Q: The target is a DUF2141 domain-containing protein from Spirosomataceae, possibly just one domain of it, with this sequence: MLMASVEMAPAQLSVEITKLTQSGGTLRVALYKPGAKFGKTTPDFYKNIAINQPGNQVVSFEVPPGTYAVAVYHDLNDNNKMDRNLIGYPKEPFGFSNNYRPTVAAPDFEDCAFQLTEKGATISISLID

The starting binder is this nanobody: QVQLVESGGGLVQAGGSLRLSCAASGATFSIETMTWFRQAPGKEREFVAAVALRSDETTYLPSVKGRFTISRDNAKNTVYLQMSSLKPEDTAVYYCGGIGRDSTGIFAEYDYWGQGTQVTVSS

The two are predicted to dock like this:
Amino acid sequence: MLMASVEMAPAQLSVEITKLTQSGGTLRVALYKPGAKFGKTTPDFYKNIAINQPGNQVVSFEVPPGTYAVAVYHDLNDNNKMDRNLIGYPKEPFGFSNNYRPTVAAPDFEDCAFQLTEKGATISISLID
Amino acid sequence: QVQLVESGGGLVQAGGSLRLSCAASGATFSIETMTWFRQAPGKEREFVAAVALRSDETTYLPSVKGRFTISRDNAKNTVYLQMSSLKPEDTAVYYCGGIGRDSTGIFAEYDYWGQGTQVTVSS
């Protein structure tokens, strides 16, 4: 009898980005596993979408079920980084999963965490400008 | 490795003035922005004033604008907060924080912090 290991199939995560009101640049969507590095280092998964006109975007990931958080920004000048004011607050549109709205500091992973099951998930993130 | 040390706090009457200092030592070239924060008992830490160390661009919390002035002395690696027309509401521990030159992410991180200096404004 042949014993075979069964791996969990990737589940589909759909991320809708709303309030994308500016044309040009690149929408940069970052997906993170649990950890102290949320939003601070290279994401575990990412998608970059060129933006030719305003309008909502849907971005899909196929990843194992688990706990995740999403950080997104609209890189208006295509310099591949978030532009910030001198106190470190974002100058480009941004958003987080759970529509977490930070006040003075970046959120922790736990603030933005959501579950992806084998059935998949759809989340919506409204950009803050 | 950067160290920040605040000084100049104390007790002052309402309407009075104080000058806070934030002295930086170590690899000070790695600091992009120096920022003053304050924290009153039972409240969240609050931004007060910042200066970009290359451009001298400054910004202020609206409630202190016109009363507080941030400045610096590059020769001493020191940033100052001149506080005038002090009010009891300005009572807090004042901290200086530094954003590192290589900070990344959607928000910058304050990689360097001082221990704080107490400012108490009596009515």
């Amino acid at each position: 009898m042949l014993m075979a290991s069964v791996e969990m199939a990737p589940a589909q995560l759909s991320v809708e980005i709303t309030k994308l009101t500016q044309s040009g640049g690149t929408l940069r969507v970052a997906l993170y596993k649990p950890g102290a590095k949320f939003g601070k280092t290279t994401p575990d998964f990412y998608k970059n979408i060129a933006i030719n006109q305003p309008g909502n975007q849907v971005v899909s990931f196929e990843v194992p079920p688990g706990t995740y958080a999403v950080a997104v920004y609209h890189d208006l000048n295509d310099n591949n980084k978030m532009d910030r004011n001198l106190i470190g607050y974002p100058k480009e549109p941004f958003g987080f999963s759970n529509n977490y709205r930070p006040t003075v500091a970046a959120p922790d992973f736990e603030d933005c965490a959501f579950q992806l099951t084998e059935k998949g998930a759809t989340i919506s993130i409204s950009l803050i400008d | 490795q950067v160290q920040l040390v605040e000084s100049g706090g104390g007790l002052v009457q309402a309407g009075g003035s104080l000058r806070l200092s934030c002295a930086a030592s170590g690899a000070t070239f790695s600091i992009e922005t120096m920022t003053w924060f304050r924290q009153a008992p039972g409240k969240e830490r609050e931004f007060v004033a910042a200066v970009a160390l290359r451009s001298d661009e400054t910004t202020y919390l609206p409630s202190v604008k016109g009363r507080f002035t941030i400045s610096r002395d590059n020769a001493k690696n020191t940033v100052y907060l001149q506080m005038s027309s002090l009010k009891p509401e300005d009572t807090a521990v004042y901290y200086c924080g530094g954003i590192g030159r290589d900070s990344t992410g959607i928000f910058a991180e304050y990689d360097y912090w001082g221990q704080g200096t107490q400012v108490t404004v009596s009515s």

Where do they meet?

A: The site combines target strand residues A71 to Y73 and F94 to F96 with surrounding loops that carry K40, R84, L86 and I87. The binder reaches it mainly through CDR3. Numbering is sequential along each chain, with no antibody scheme. All structures and effects on binding here are computed rather than measured.

Q: Binder T104, in CDR3, hydrogen-bonds to the backbone of target K40. What does T104E do?

A: The mutant ranks better and becomes the working design. Glutamate loses that bond and only grazes target R84. A negative charge may suit the nearby K40 and R84, though no salt bridge appears.

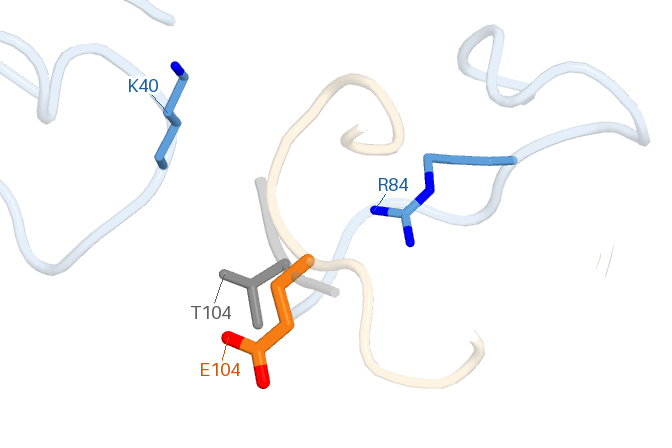
T104E beside target K40 and R84, with the old side chain gray, the new one orange and target residues blue. Throughout, dashed lines are the polar contacts of just the one model drawn; some don't hold up in repeat predictions, and the text doesn't count them.

Q: What about I106L, F107Y and E109V together? In CDR3, I106 and F107 share target P90, F94 and F96, among other hydrophobic partners, while E109 forms a salt bridge with target K40.

A: The calculation strongly disfavors them, and no reliable complex emerges. Burying a hydroxyl, reshaping a packed side chain or removing the charge could each be responsible.

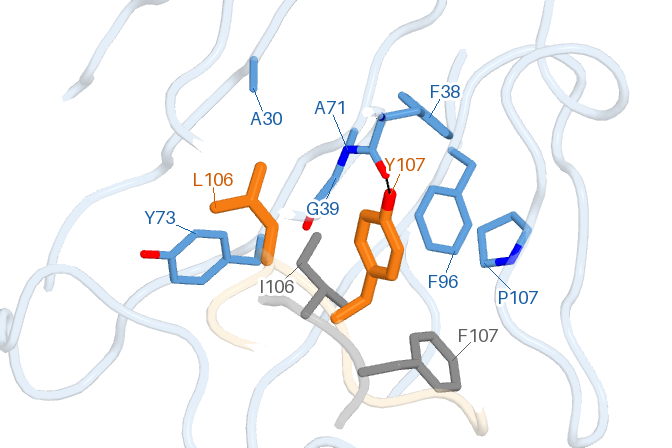
F107Y and I106L with target residues including A71, Y73 and F96.

Q: Suppose the substitutions are L53W, I106F and E109D. L53, in CDR2, has no stable contact; I106 lies against target Y73, M82, P90, F94 and F96; E109 pairs with target K40.

A: This mutant is superior by the score and is carried forward. F106 gives up P90 but reaches target A71 and V72, and D109 keeps the salt bridge. W53 makes no lasting contact, while binder A50 now meets target L86. The ring plausibly fills the hydrophobic pocket better, but its contribution is not isolated.

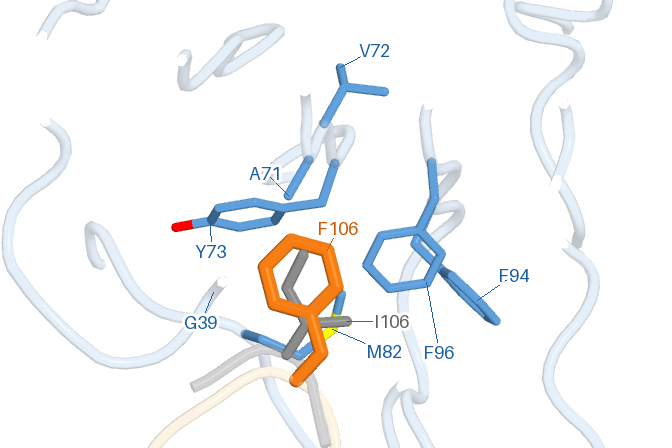
I106F among target A71, V72, Y73, M82, F94 and F96.

Q: The backbone of binder G105 hydrogen-bonds to target R84. How does G105P fare?

A: It ranks far worse, with no trustworthy pose. Proline lacks an amide hydrogen and restricts the backbone, so it probably cannot follow glycine's path through CDR3.

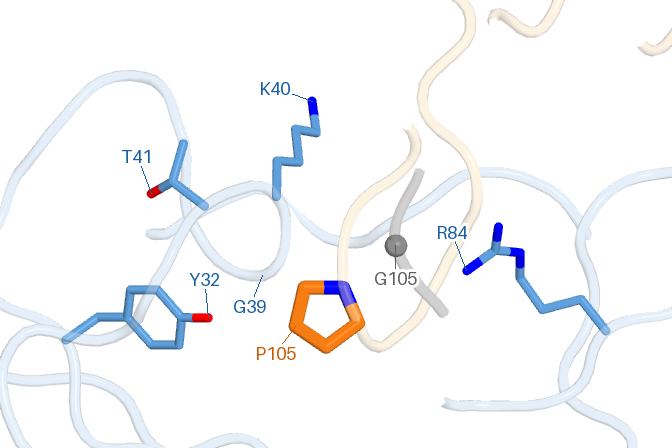
G105P near target G39, K40 and R84.

Q: And R54S, R101K and A108G? Neither R54 in CDR2 nor R101 in CDR3 steadily touches the target. A108, also in CDR3, rests on target R84 and G88 and shares a backbone hydrogen bond with G88.

A: Predicted binding is essentially unchanged, so the working design stays. S54 and K101 have no steady contacts either. G108 loses the packing but keeps the hydrogen bond, which may be the more useful interaction.

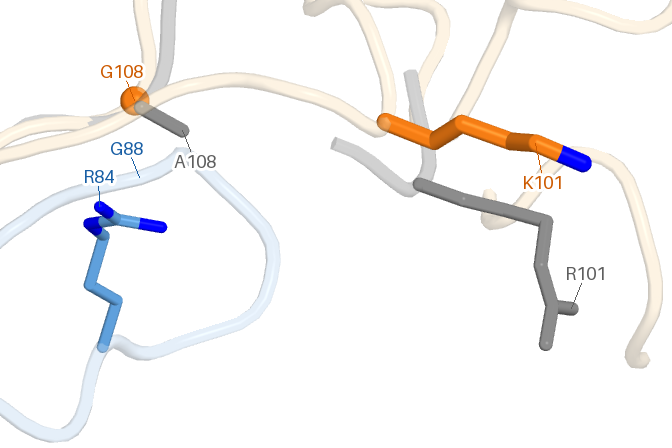
A108G and R101K, with target R84 and G88.

Q: What happens with A108G alone, starting from that same alanine against target R84 and G88?

A: Predicted binding is sharply reduced. The pose changes, and G108 has no stable contact. Glycine may loosen the loop, but the contacts don't explain why it is tolerated alongside R54S and R101K.

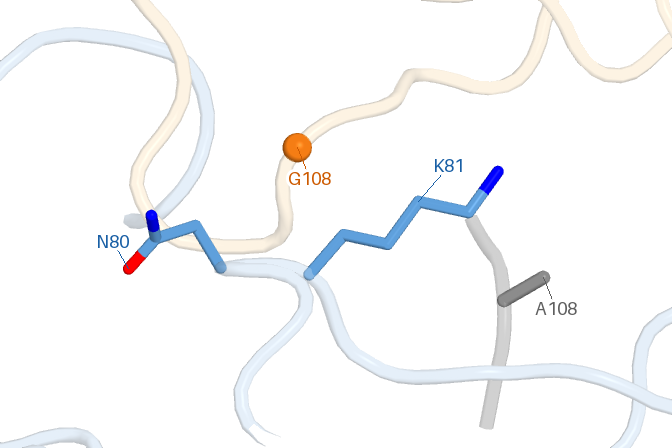
A108G near target N80 and K81, with the old binder laid onto the new pose.

Q: Consider V51F, T58I and D109W. V51 and T58, in CDR2, just brush target L86, and D109 holds the salt bridge to target K40.

A: That combination is far inferior by the score and yields no dependable pose. Tryptophan cannot supply the charge pairing, though the CDR2 substitutions could also disturb the region beside L86.

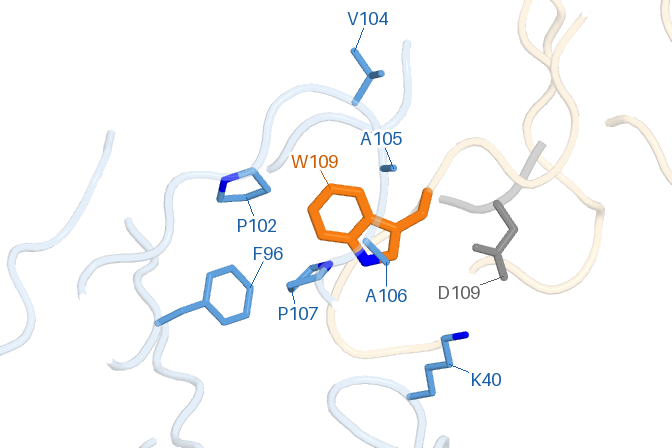
D109W with target residues including K40, F96 and P102.

Q: Binder G100, in CDR3, has no consistent target contact. Does G100S matter?

A: It ranks about the same and is not kept. Serine likewise makes no steady contact, suggesting there is room for a small side chain but little to gain from it alone.

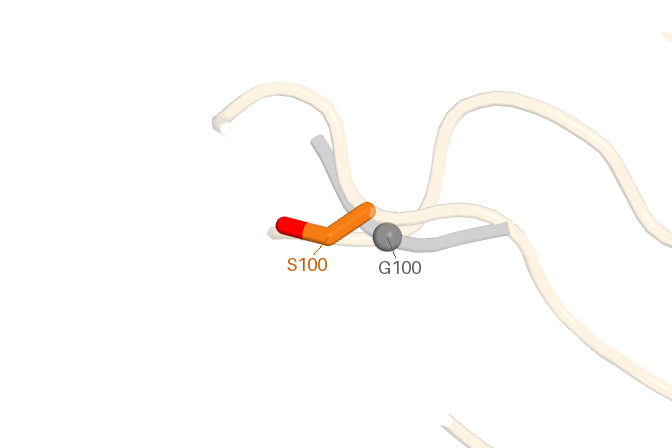
G100S, with no target residue close enough to be drawn.

Q: What if R54S, G100S and A108G are combined? Of the old residues, only A108 has steady contacts, with target R84 and G88.

A: The calculation favors this mutant, making it the working design. G108 retains its backbone bond to G88, while S54 and S100 have no stable contacts. Binder E104 now packs against target K40, and the backbone of binder F106 bonds to target R84, so the loop seems to settle differently. Both mutants that tolerate G108 also carry S54, which hints at a dependence without establishing one.

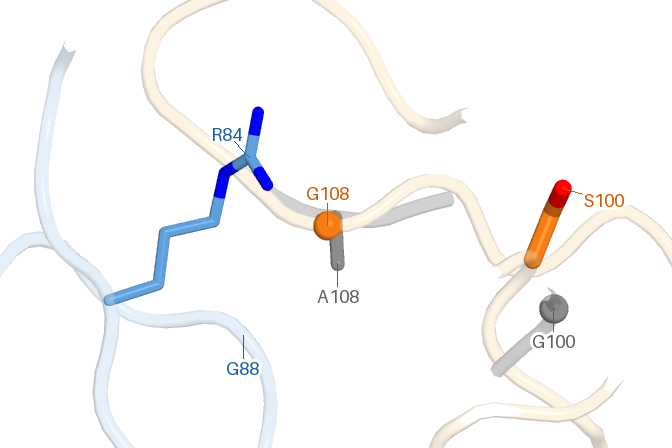
A108G and G100S, with target R84 and G88.

Q: Binder S103, in CDR3, bonds through its backbone to target R84. What is the effect of S103D?

A: It ranks worse. Aspartate keeps that bond and adds a salt bridge to R84, but the E104 packing on K40 and the F106 bond to R84 disappear. The new charge pair may pull the arginine or the loop out of place, costing more than it contributes.

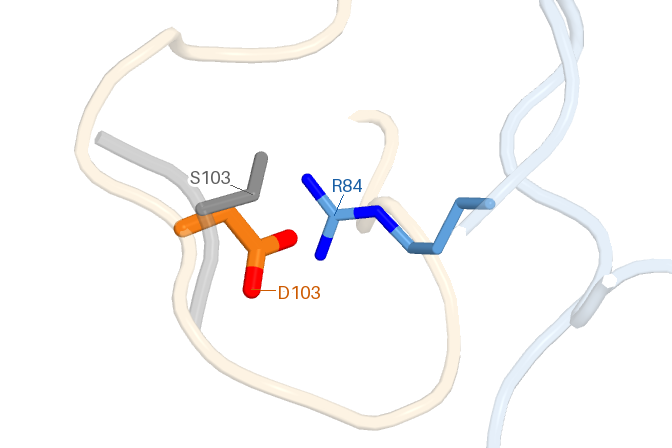
S103D beside target R84.

Q: How about S103M, E104D and F106L? S103 bonds to target R84, E104 leans on target K40, and F106 occupies the pocket while also bonding to R84.

A: Predicted binding is greatly reduced. M103 only skims R84, and D104 hardly reaches K40 or R84. L106 keeps target Y73, M82 and F96 but loses A71, V72, F94 and the R84 bond. Its new backbone bond with target G39, and packing of binder Y110 on target V104, apparently cannot compensate. The blame may be shared among the substitutions.

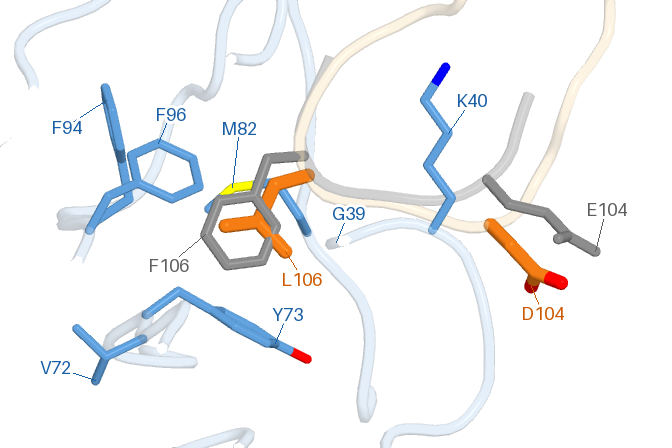
F106L and E104D with target residues including G39, K40, Y73, M82 and F96.

Q: Binder A50, in CDR2, sits against target L86. What does A50L bring?

A: The mutant is heavily disfavored by the calculation, and no credible pose forms. Although leucine is hydrophobic like its partner, it probably takes up space that L86 needs.

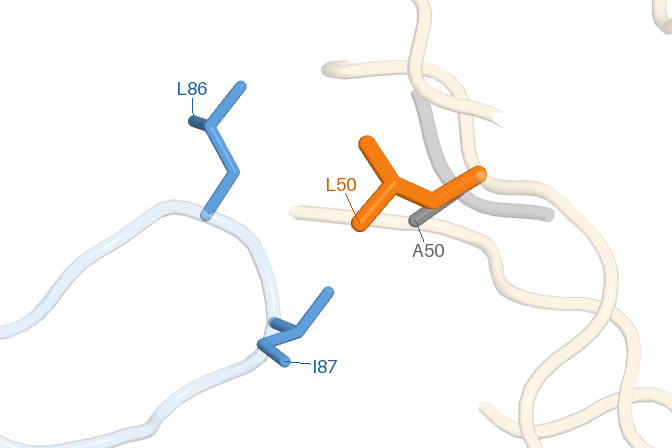
A50L beside target L86 and I87.

Q: Take E57Y, G105L and F107V. E57, in CDR2, packs against target L86, and G105 bonds to target R84. F107 spans target Y89, P90, F94, F96, P102 and V104 to A106.

A: They rank much worse, without a convincing pose. Valine is likely too small to cover that surface, leucine may distort the loop at 105, and tyrosine may crowd L86. These effects cannot be separated.

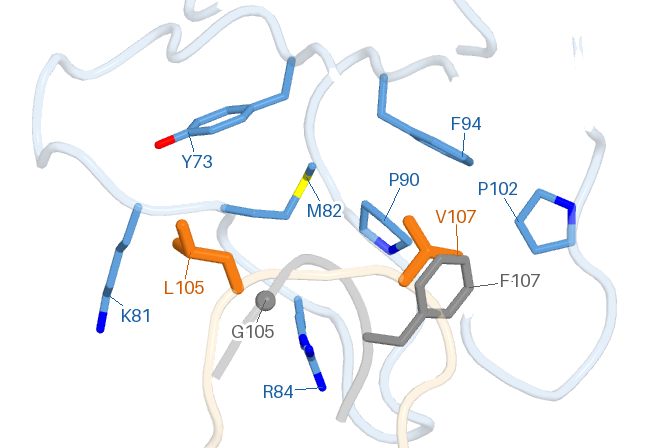
F107V and G105L with target residues including R84, P90, F94 and P102.

Q: What of T33S, M34I and F106I? In CDR1, T33 packs against target L86 and bonds to its backbone, whereas M34 has no steady contact. F106 sits in the pocket and bonds to target R84.

A: The result is inferior by the score. S33 preserves both interactions, and I34 makes no stable contact. I106 keeps the R84 bond and trades target V72 for P90, while binder E104 and D109 both let go of target K40. The smaller pocket residue may shift the loop, though the CDR1 substitutions could contribute.

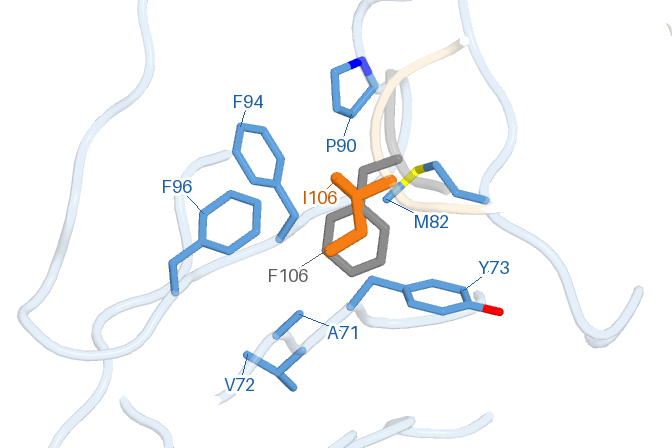
F106I among target A71, V72, Y73, M82, P90, F94 and F96.

Q: Binder Y110, in CDR3, hydrogen-bonds to the backbone of target I87. How does Y110H do?

A: Predicted binding is reduced by a wide margin. H110 has no lasting contact, and the E104 packing on K40 and F106 bond to R84 are lost too. Histidine is probably too short to replace the tyrosine hydroxyl, which may steady the whole loop.

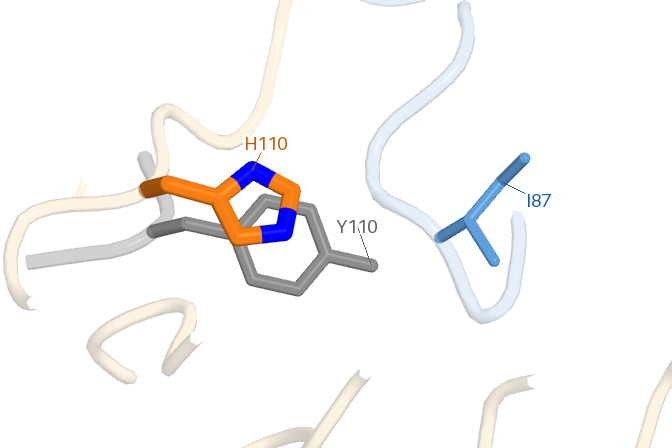
Y110H beside target I87.

Q: Which design is best overall?

A: The one carrying L53W, R54S, G100S, T104E, I106F, A108G and E109D. It ranks far better than the start, with a moderately confident predicted interface. Its sequence is: QVQLVESGGGLVQAGGSLRLSCAASGATFSIETMTWFRQAPGKEREFVAAVAWSSDETTYLPSVKGRFTISRDNAKNTVYLQMSSLKPEDTAVYYCGGISRDSEGFFGDYDYWGQGTQVTVSS

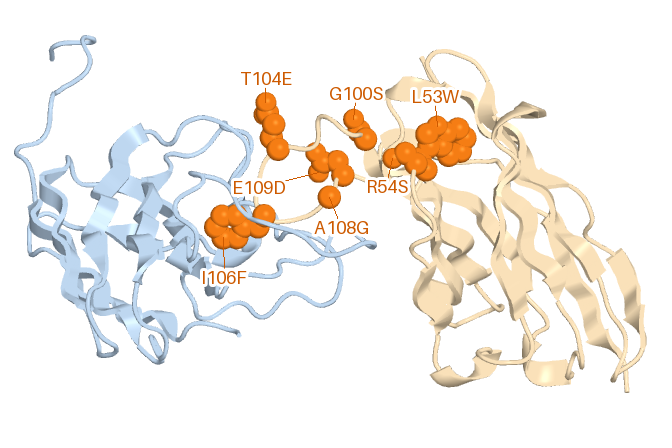
The final complex, target pale blue and binder pale orange, with side chains that differ from the start as orange spheres.

Q: So what does this target want from a binder?

A: The predictions favor a hydrophobic center at binder 106 and 107, over target F94 and F96. The best design has phenylalanine at both, although neither is varied alone. Around them, the binder backbone at 103, 105 and 106 bonds to target R84, and at 108 to target G88. Serine at 103, glycine at 105, glutamate at 104 and an acid at 109 suit this arrangement, the last two facing target K40.

Target L86 is met by binder T33, A50, E57 and T59, and target I87 by F47, I99 and the long hydrogen-bonding side chain of Y110. The predictions argue against leucine at 50, proline at 105, histidine at 110 and aspartate at 103, despite its extra salt bridge. Glycine at 108 is favored only in combination, so it should not be introduced by itself.